# Designing a minibinder for biotin--[acetyl-CoA-carboxylase] ligase from Phoenicibacter congonensis

Target sequence: MLVDSWNVQWFDETPSTNVEVKNRINEGVAPGYVAVGRKQTSGYGMRGHVWVSPVGGLYFSLLLQPTLPPEQLSEIPMRVARAVMEGLQPLSIEELTIKPQNDIVLKRSYSPDSETREKLVGISTEIYKERLCVGIGVNVFHPEDEKEPTGANIPVYLEDFNTRELSLETVLNAVLPVLNAKLVV

Starting binder: MKTFKTKKEAVKYIFEKLDELKEEHDVDQDVSEESDDIEDLKANLILLEANGGSDIEAFDEIIKEAREILE

Structure prediction before any mutation:
């Protein structure tokens, strides 16, 4: 198992759940902390990428301890994506797939050469003071002020293809156990 | 301060300089705060590259942090 237990903290609003994890790292908090935000005002993915985070999505970040040797660090983004996809697939009538290395998209519209993707999940990974911060954004519910997409990623929302009753809590509880059982970092 | 035209050049230079610093600091106490920052930078460059981060903007902050350490 990745951690003994998850220590989950919910935020109605935060600059970023990644920032919350980094703050806990500075405070010496042990691996297994999870920051969950209902809204992010300054959400980000990989360095330099903006992650728009309106109310409706599930935004959470994990404080983890990497144990893999340096030559295997490059495997972490795909390992995270696989575990997240495994947790989410039972909630979706549409088949999910990974756009390498860190996006989960609908398989129905994905090929390596596609100009657009129907993106459900974004994932970031970052080392901070020898800890691993994993950020995960899941499009669960449509936001009130949804804009038309202008880039390659077309947001899709789990509520449009879910197989059962849906809440941010049910999505989080579908993913965290799989991460704990399957993820090696 | 050295400037670079491509991300590949910047990454190569940073790795070379970080490796030089590591060799100059022989053994013993690798727990220095500076040594930890160097290892964080190396790890984040690997993760960023693995995420398909060929975008120069995605590397800008890592390069900035590396320059602060190498000064």
């Amino acid at each position: 198992m990745l951690v003994d237990s998850w220590n989950v903290q919910w935020f109605d609003e935060t600059p970023s759940t990644n920032v919350e994890v980094k703050n806990r790292i500075n405070e010496g908090v042990a691996p297994g902390y999870v920051a969950v935000g209902r809204k992010q005002t300054s959400g980000y993915g990989m360095r330099g990428h903006v992650w728009v985070s309106p109310v409706g999505g599930l935004y959470f970040s994990l404080l983890l301890q990497p144990t893999l040797p340096p030559e295997q660090l490059s495997e972490i983004p795909m390992r995270v994506a696989r575990a997240v996809m495994e947790g989410l697939q039972p909630l979706s009538i549409e088949e999910l797939t990974i756009k390498p290395q860190n996006d989960i998209v609908l398989k129905r519209s994905y090929s390596p050469d596609s100009e657009t993707r129907e993106k459900l999940v974004g994932i970031s990974t970052e080392i901070y003071k020898e800890r691993l911060c994993v950020g995960i954004g899941v499009n669960v519910f449509h936001p009130e002020d949804e804009k038309e997409p202008t880039g390659a990623n077309i947001p899709v929302y789990l509520e449009d293809f879910n197989t059962r009753e849906l809440s941010l809590e049910t999505v989080l509880n579908a993913v965290l156990p799989v991460l704990n059982a399957k993820l090696v970092v | 301060m050295k400037t670079f035209k491509t991300k590949k050049e910047a990454v190569k230079y940073i790795f070379e300089k970080l490796d030089e610093l590591k060799e100059e600091h022989d053994v013993d106490q690798d727990v220095s705060e500076e040594s930890d920052d160097i290892e964080d930078l190396k790890a984040n460059l690997i993760l960023l590259e693995a995420n398909g981060g060929s975008d120069i903007e995605a590397f800008d902050e890592i390069i900035k942090e590396a320059r602060e350490i190498l000064e």

All structures and binding outcomes here come from computation, and none has been measured.

## N44->Y

The first mutant puts tyrosine in place of N44, in the binder's second helix. The starting design has no reliable docked position, so the asparagine has no known partners. With N44->Y, the binder is predicted to grip the target worse. It still fails to settle anywhere, leaving no contacts to explain the drop.

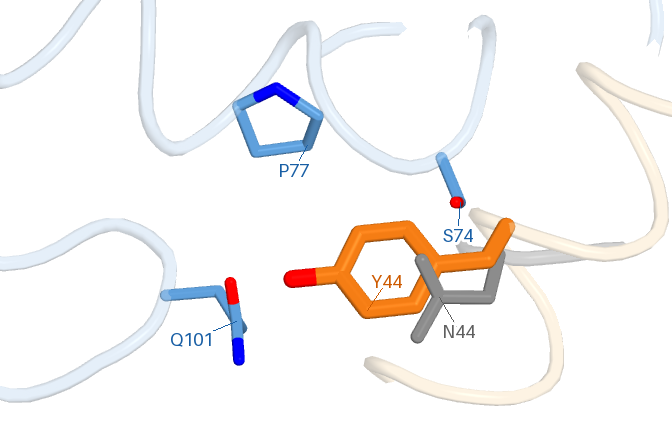
N44->Y near target S74, P77 and Q101, with the old binder overlaid on the new pose; the old side chain is gray, the new one orange and target residues blue. In every panel, a dashed line is a polar contact in that particular model; the text goes by what most predictions agree on, which may be fewer bonds.

## Q29->A, N44->E and I62->F

These replacements fall in a loop, helix 2 and helix 3 respectively, again without known partners. The variant is predicted to bind worse than the start. Its placement also stays uncertain, so the loss cannot be pinned on any one change.

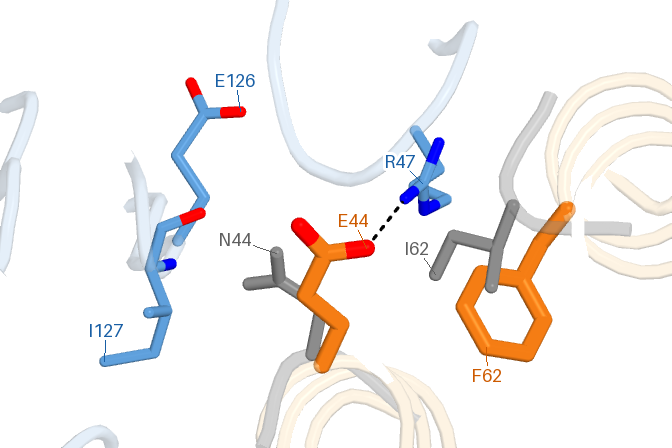
N44->E and I62->F, with target R47, E126 and I127.

## N51->S

This mutant shortens a polar side chain in helix 2 of the still unplaced starting binder. For N51->S, the prediction is tighter binding, making it the best design so far. A defined pose now emerges, with S51 grazing target P77, P100, Q101 and N102. Serine may ease the approach in this particular sequence, though such faint contacts explain little.

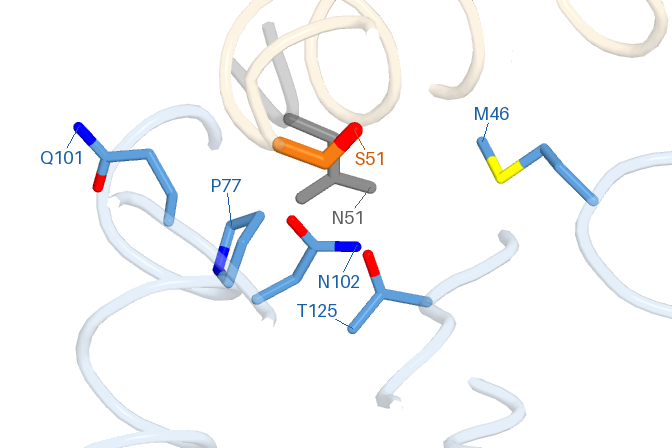
N51->S, with target M46, P77, Q101, N102 and T125.

## E33->W, S51->N and D55->Y

Two acidic loop residues become aromatic, and position 51 reverts. Binder E33 has no lasting contact, S51 lightly meets the patch around target P77, and D55 brushes target M46 and H49. The computed verdict is that binding worsens. The defined pose disappears. That fits undoing the previous gain, but either aromatic could contribute.

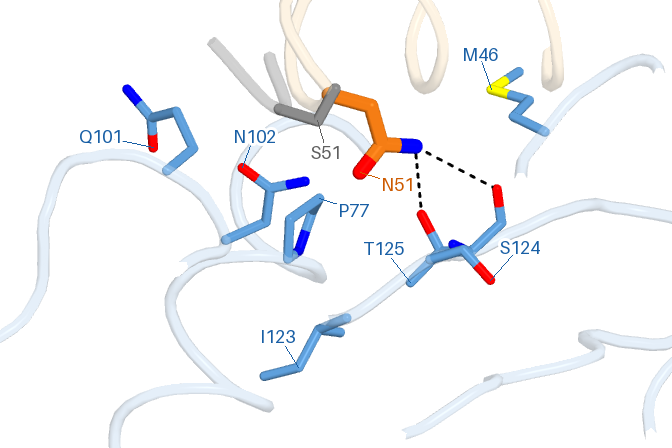
S51->N, with target M46, P77, Q101, N102 and I123 to T125.

## E57->M

Binder E57, in helix 3, just reaches target H49. With methionine there, the predicted grip is about the same. M57 makes no persistent contact, which suggests the glutamate's touch is worth little. E57 stays.

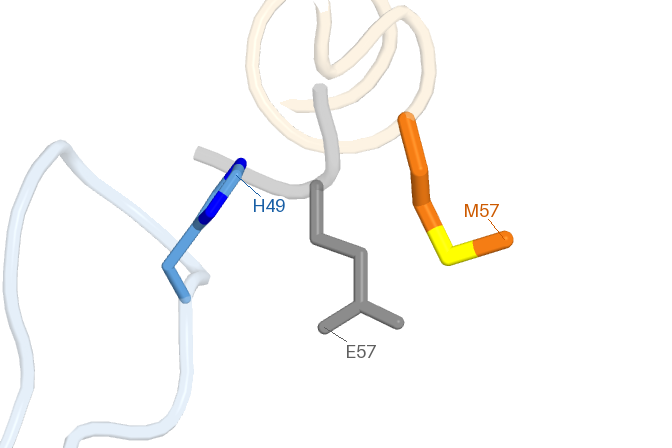
E57->M, with target H49.

## E57->T

The same glutamate at the edge of target H49 now becomes a short, branched threonine. This variant is expected to bind about as well as the best design so far. T57 also stays clear of the target, so the position seems fairly indifferent to charge and size. The replacement is not kept.

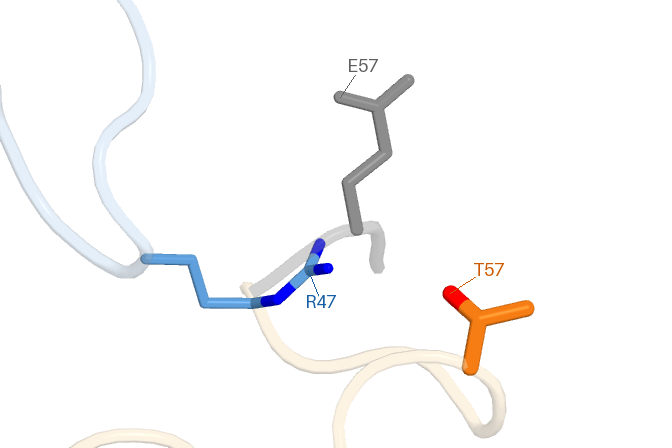
E57->T near target R47, with the old binder overlaid on the new pose.

## I38->P and I62->L

Binder I38, in helix 2, makes no regular target contact, while I62 in helix 3 rests against target R47. With this pair, the model predicts tighter binding, and both are carried forward.

Neither new side chain holds the target, but the pose moves. The backbone of binder E33 gains a hydrogen bond to target K22. Binder D36 leaves the similarly charged target E130, and binder E65 gives up its salt bridge to target R47. The benefit is probably indirect, perhaps from proline steadying the start of its helix or leucine altering the binder's packing. The two effects cannot be separated here.

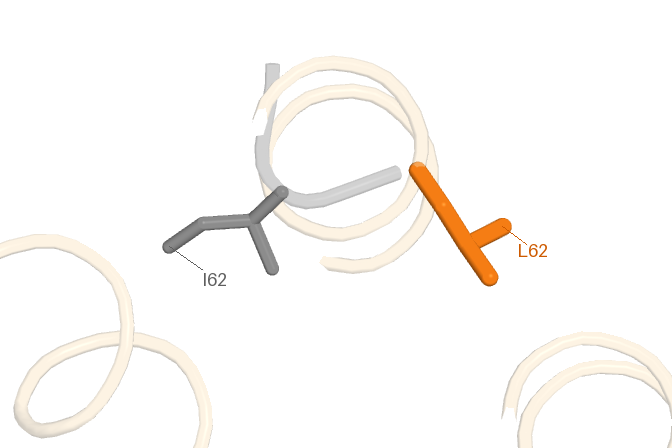
I62->L, with the old binder overlaid on the new pose and no target residue near enough to draw.

## N44->H and A50->G

Both positions are in helix 2. Binder N44 now lies against target strand residues E126 and I127 and hydrogen-bonds to the I127 backbone. Binder A50 sits on S74 and P77 of a target helix.

Predicted binding worsens sharply, and no dependable pose remains. Histidine may not reproduce asparagine's hydrogen-bond geometry, while glycine removes a packing methyl group and tends to loosen helices. Either could be responsible.

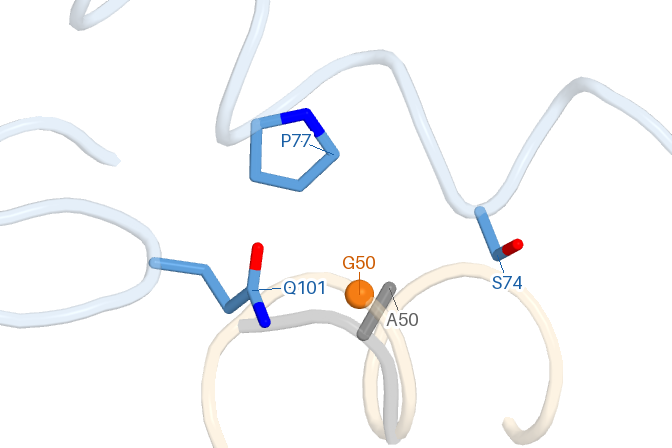
A50->G, with target S74, P77 and Q101.

## S32->T, E33->G and S51->A

In the binder's loop, S32 hydrogen-bonds to target K22 and Y44 and leans on that tyrosine. E33 bonds to target Y128 and, through its backbone, to K22. Binder S51 lies against target M46. With these replacements, the modelled grip is about unchanged, and none is kept.

T32 lets go, G33 only skims target E126, and A51 still meets M46. Binder L47 also loses E126. However, binder Q29 and V31 now contact target G48 and R47 respectively, and binder D30 forms a backbone-to-backbone hydrogen bond with G48. The loop seems to trade one foothold for another.

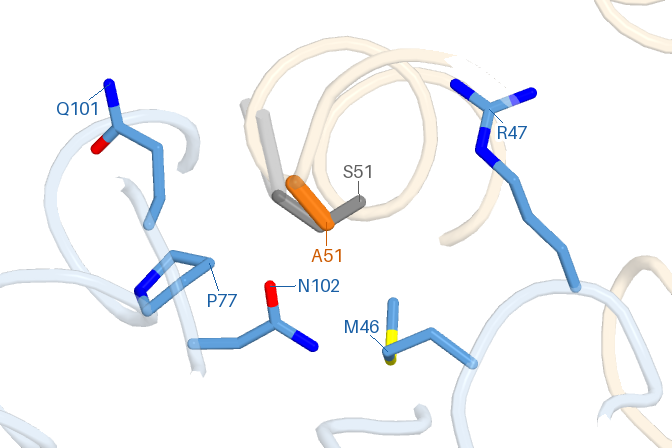
S51->A, with target M46, R47, P77, Q101 and N102.

## E34->Y

Binder loop residue E34 makes only glancing contact with target E126. The tyrosine variant is predicted to bind about as well. Y34 does settle against E126 and removes a negative charge near it, but this apparently adds little, so E34 stays.

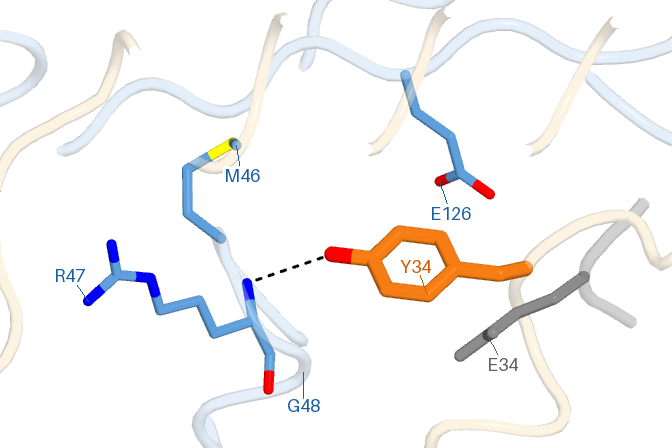
E34->Y, with target M46, R47, G48 and E126.

## F15->Q and S51->N

Binder F15, in helix 1, has no sustained target contact, and S51 rests on target M46. For this combination, the prediction is looser binding.

Q15 remains off the interface. N51 keeps M46 and adds a hydrogen bond to target N102, while binder D37 comes near the like charge of target E130. That repulsion, or altered internal packing without the phenylalanine, might outweigh the new bond.

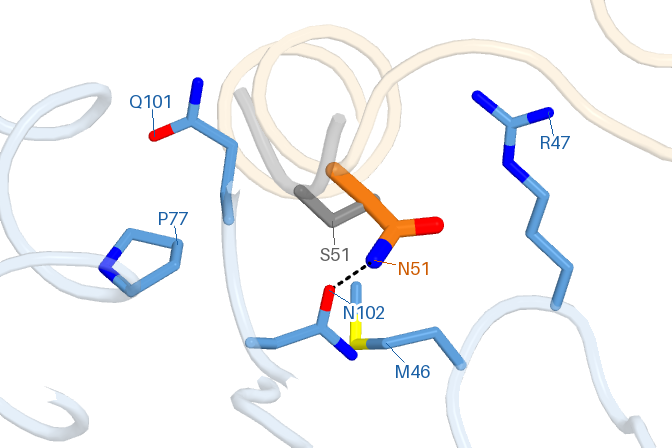
S51->N, with target M46, R47, P77, Q101 and N102.

## V27->L, E33->Q and S35->R

All three lie in the binder's long loop. V27 brushes target R47 and G48, E33 hydrogen-bonds to target K22 and Y128, and S35 lies against Y128. Computed binding holds steady, and the best design so far is unchanged.

L27 fits against target G48 and H49, but Q33 only grazes K22, E126 and Y128, and R35 loses contact. Binder D28 gains a backbone hydrogen bond with target G48, while binder D30 forms a salt bridge with K22 and a hydrogen bond to target Y44. Again, gains and losses along the loop appear to cancel.

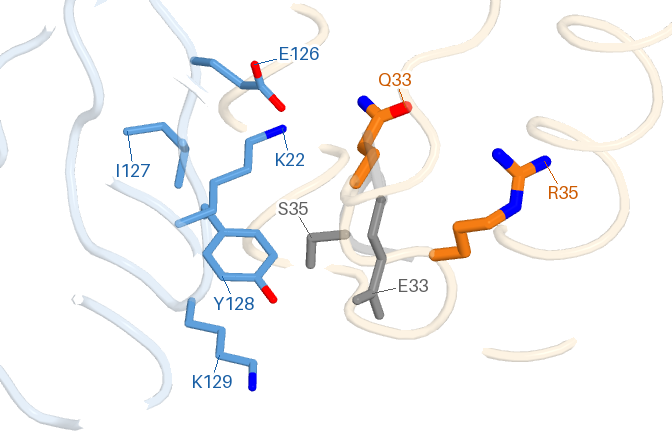
E33->Q and S35->R, with target K22 and E126 to K129.

## A50->Y, S54->Y and D55->Y

Tyrosines replace binder A50, which sits on target S74 and P77, and two following loop residues. Of these, S54 just reaches target R47 and D55 has no stable partner. With all three, the binder is predicted to grip far worse.

Y50 keeps S74 and makes a backbone hydrogen bond to target Q101, but loses P77. The other tyrosines find nothing to hold. The pose shifts, breaking binder E33's backbone bond to target K22, although binder D19 pairs with target R47 and binder S32 bonds to target E126. A ring may be too bulky for alanine's spot, but this mutant does not isolate that effect.

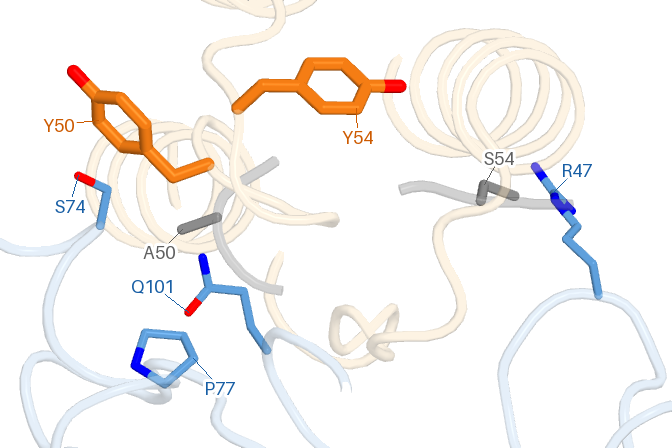
A50->Y and S54->Y, with target R47, S74, P77 and Q101.

## N44->Q and A50->N

This mutant lengthens binder N44, which contacts target E126 and I127, and makes binder A50 larger and polar against target S74 and P77. The variant is expected to bind worse.

Q44 preserves the hydrogen bond to the I127 backbone and the contact with E126, but no longer nestles against I127. N50 keeps only S74. As the pose moves, binder E33 loses its backbone bond to target K22 and binder E34 forms a salt bridge there instead. Binder D19 meets target R47, and binder D28 nears the like-charged target D103. The larger side chains probably spoil the close seating of helix 2.

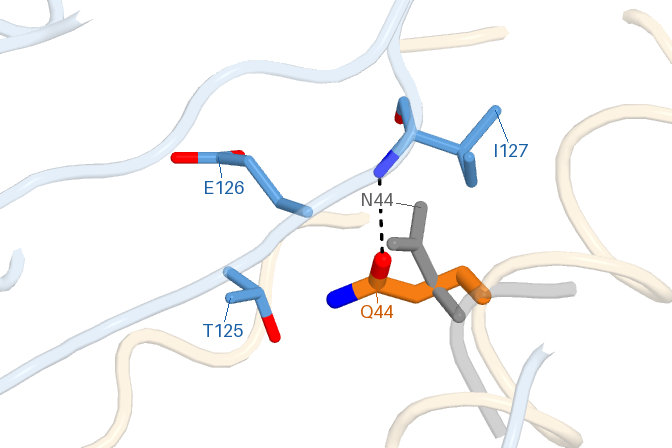
N44->Q, with target T125, E126 and I127.

## Q29->Y, S32->Q and N44->H

Binder Q29 rests on target V50, S32 hydrogen-bonds to target K22 and Y44, and binder N44 holds the strand at target I127. Here the prediction is much looser binding, with no trustworthy pose. Both mutants carrying H44 behave this way, which casts suspicion on histidine, though the bulkier loop residues could matter too.

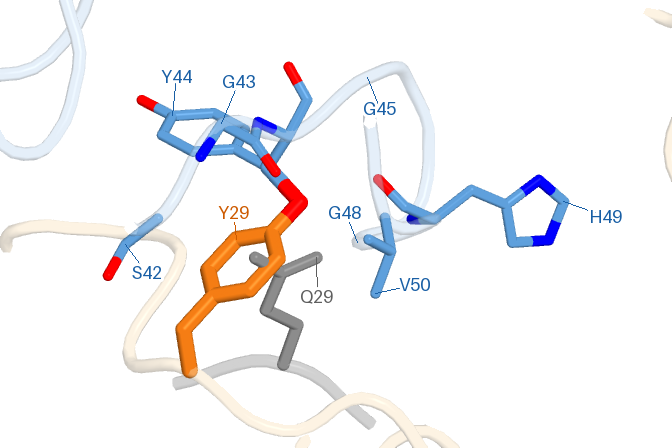
Q29->Y, with target S42 to G45 and G48 to V50.

## V31->I and N44->D

Binder loop residue V31 lies against target S42 and Y44, and binder N44 bonds to the target I127 backbone. Both replacements are modest in size. The computed verdict is a steep decline in binding, and the binder's placement becomes uncertain.

Aspartate has asparagine's shape, but lacks its hydrogen-bond-donating amide and would put a negative charge beside target E126. That is a plausible cause, although I31 is never tested alone.

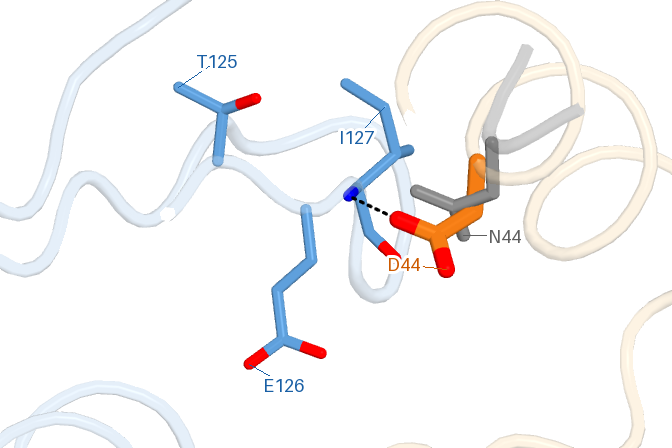
N44->D, with target T125, E126 and I127.

## F15->Q, S51->N and G53->L

The earlier F15->Q and S51->N pair returns with a leucine in the loop after helix 2. Binder F15 is off the interface, S51 meets target M46, and G53 skims target R47. With these replacements, the binder is predicted to grip far better, and this becomes the best design so far.

N51 hydrogen-bonds to target N102 and now sits on P77. Binder D30 gains a hydrogen bond to target S16, and both D30 and S32 come against target N18. Because the pair without it fares worse, G53->L makes the difference in this background. Yet neither L53 nor Q15 holds the target. Replacing a flexible glycine may stiffen or repack the end of helix 2, seating its neighbors better.

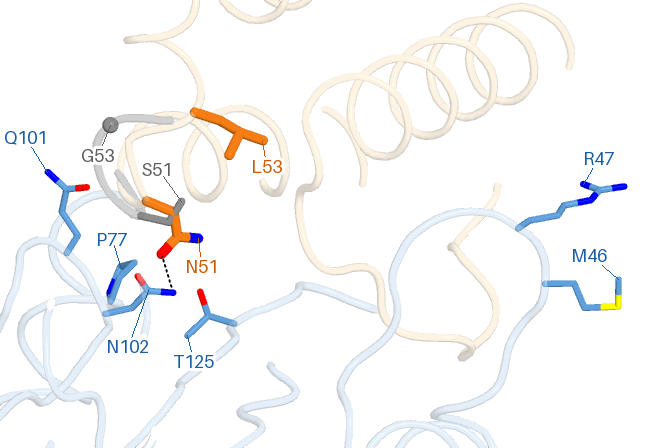
S51->N and G53->L, with target M46, R47, P77, Q101, N102 and T125.

## S35->T and L47->A

Binder S35 lies on target Y128, while L47 in helix 2 spans target P77, T125, E126 and I127. This variant is predicted to bind far worse, and no reliable pose survives. Trimming leucine probably leaves a gap between the target's helix and strand. An earlier mutant loses the S35 contact without net harm, which also points toward L47, though T35 is not ruled out.

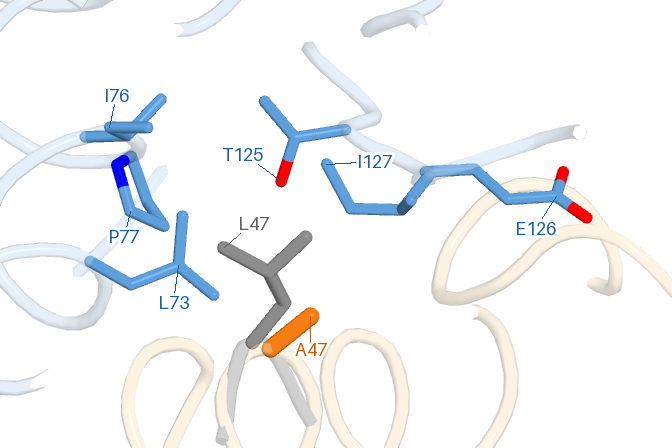
L47->A near target L73, I76, P77 and T125 to I127, with the variant overlaid on the earlier design's pose.

## The final design and what the target favors

The best design overall carries F15->Q, I38->P, G53->L and I62->L, with position 51 back at asparagine. It has a confident modelled interface and is predicted to bind far better than the start.

Final binder: MKTFKTKKEAVKYIQEKLDELKEEHDVDQDVSEESDDPEDLKANLILLEANGLSDIEAFDELIKEAREILE

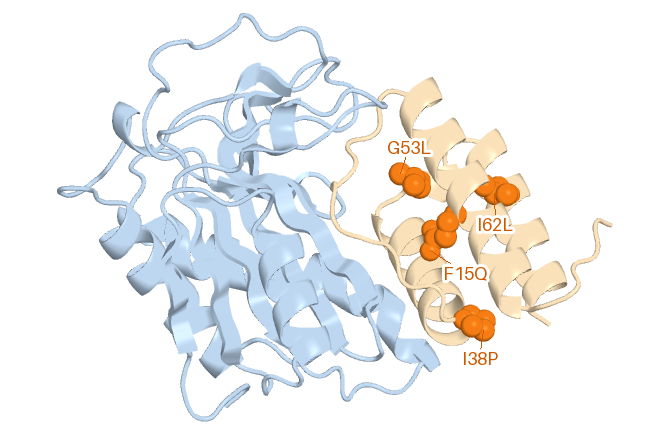
The final complex, with the target pale blue, the binder pale orange and side chains that differ from the start as orange spheres.

The predictions favor a closely seated helix 2. Binder D40 hydrogen-bonds to the backbone of target K129 and E130, and a short, neutral amide at binder 44 bonds to the backbone of target I127. The hydrophobic face uses binder A43 against target I127, I46 against L73 and S74, and a leucine-sized residue at 47 between helix and strand. Alanine suits binder 50, against target S74 and P77. Position 51 depends on context, with asparagine reaching target P77 and N102 once L53 is present.

The binder's long loop adds a more adaptable contact surface. D28 meets target W51, V31 meets S42 and S35 meets Y128, while polar D30 and S32 and the E33 backbone engage the region from S16 to K22.

The predictions argue against replacing binder N44, shrinking L47, or moving away from alanine at 50, though most of that evidence comes from combined replacements. They give little reason to add aromatics at the edges. They do favor attention to residues that may shape the binder, since none of the four retained replacements makes a steady target contact.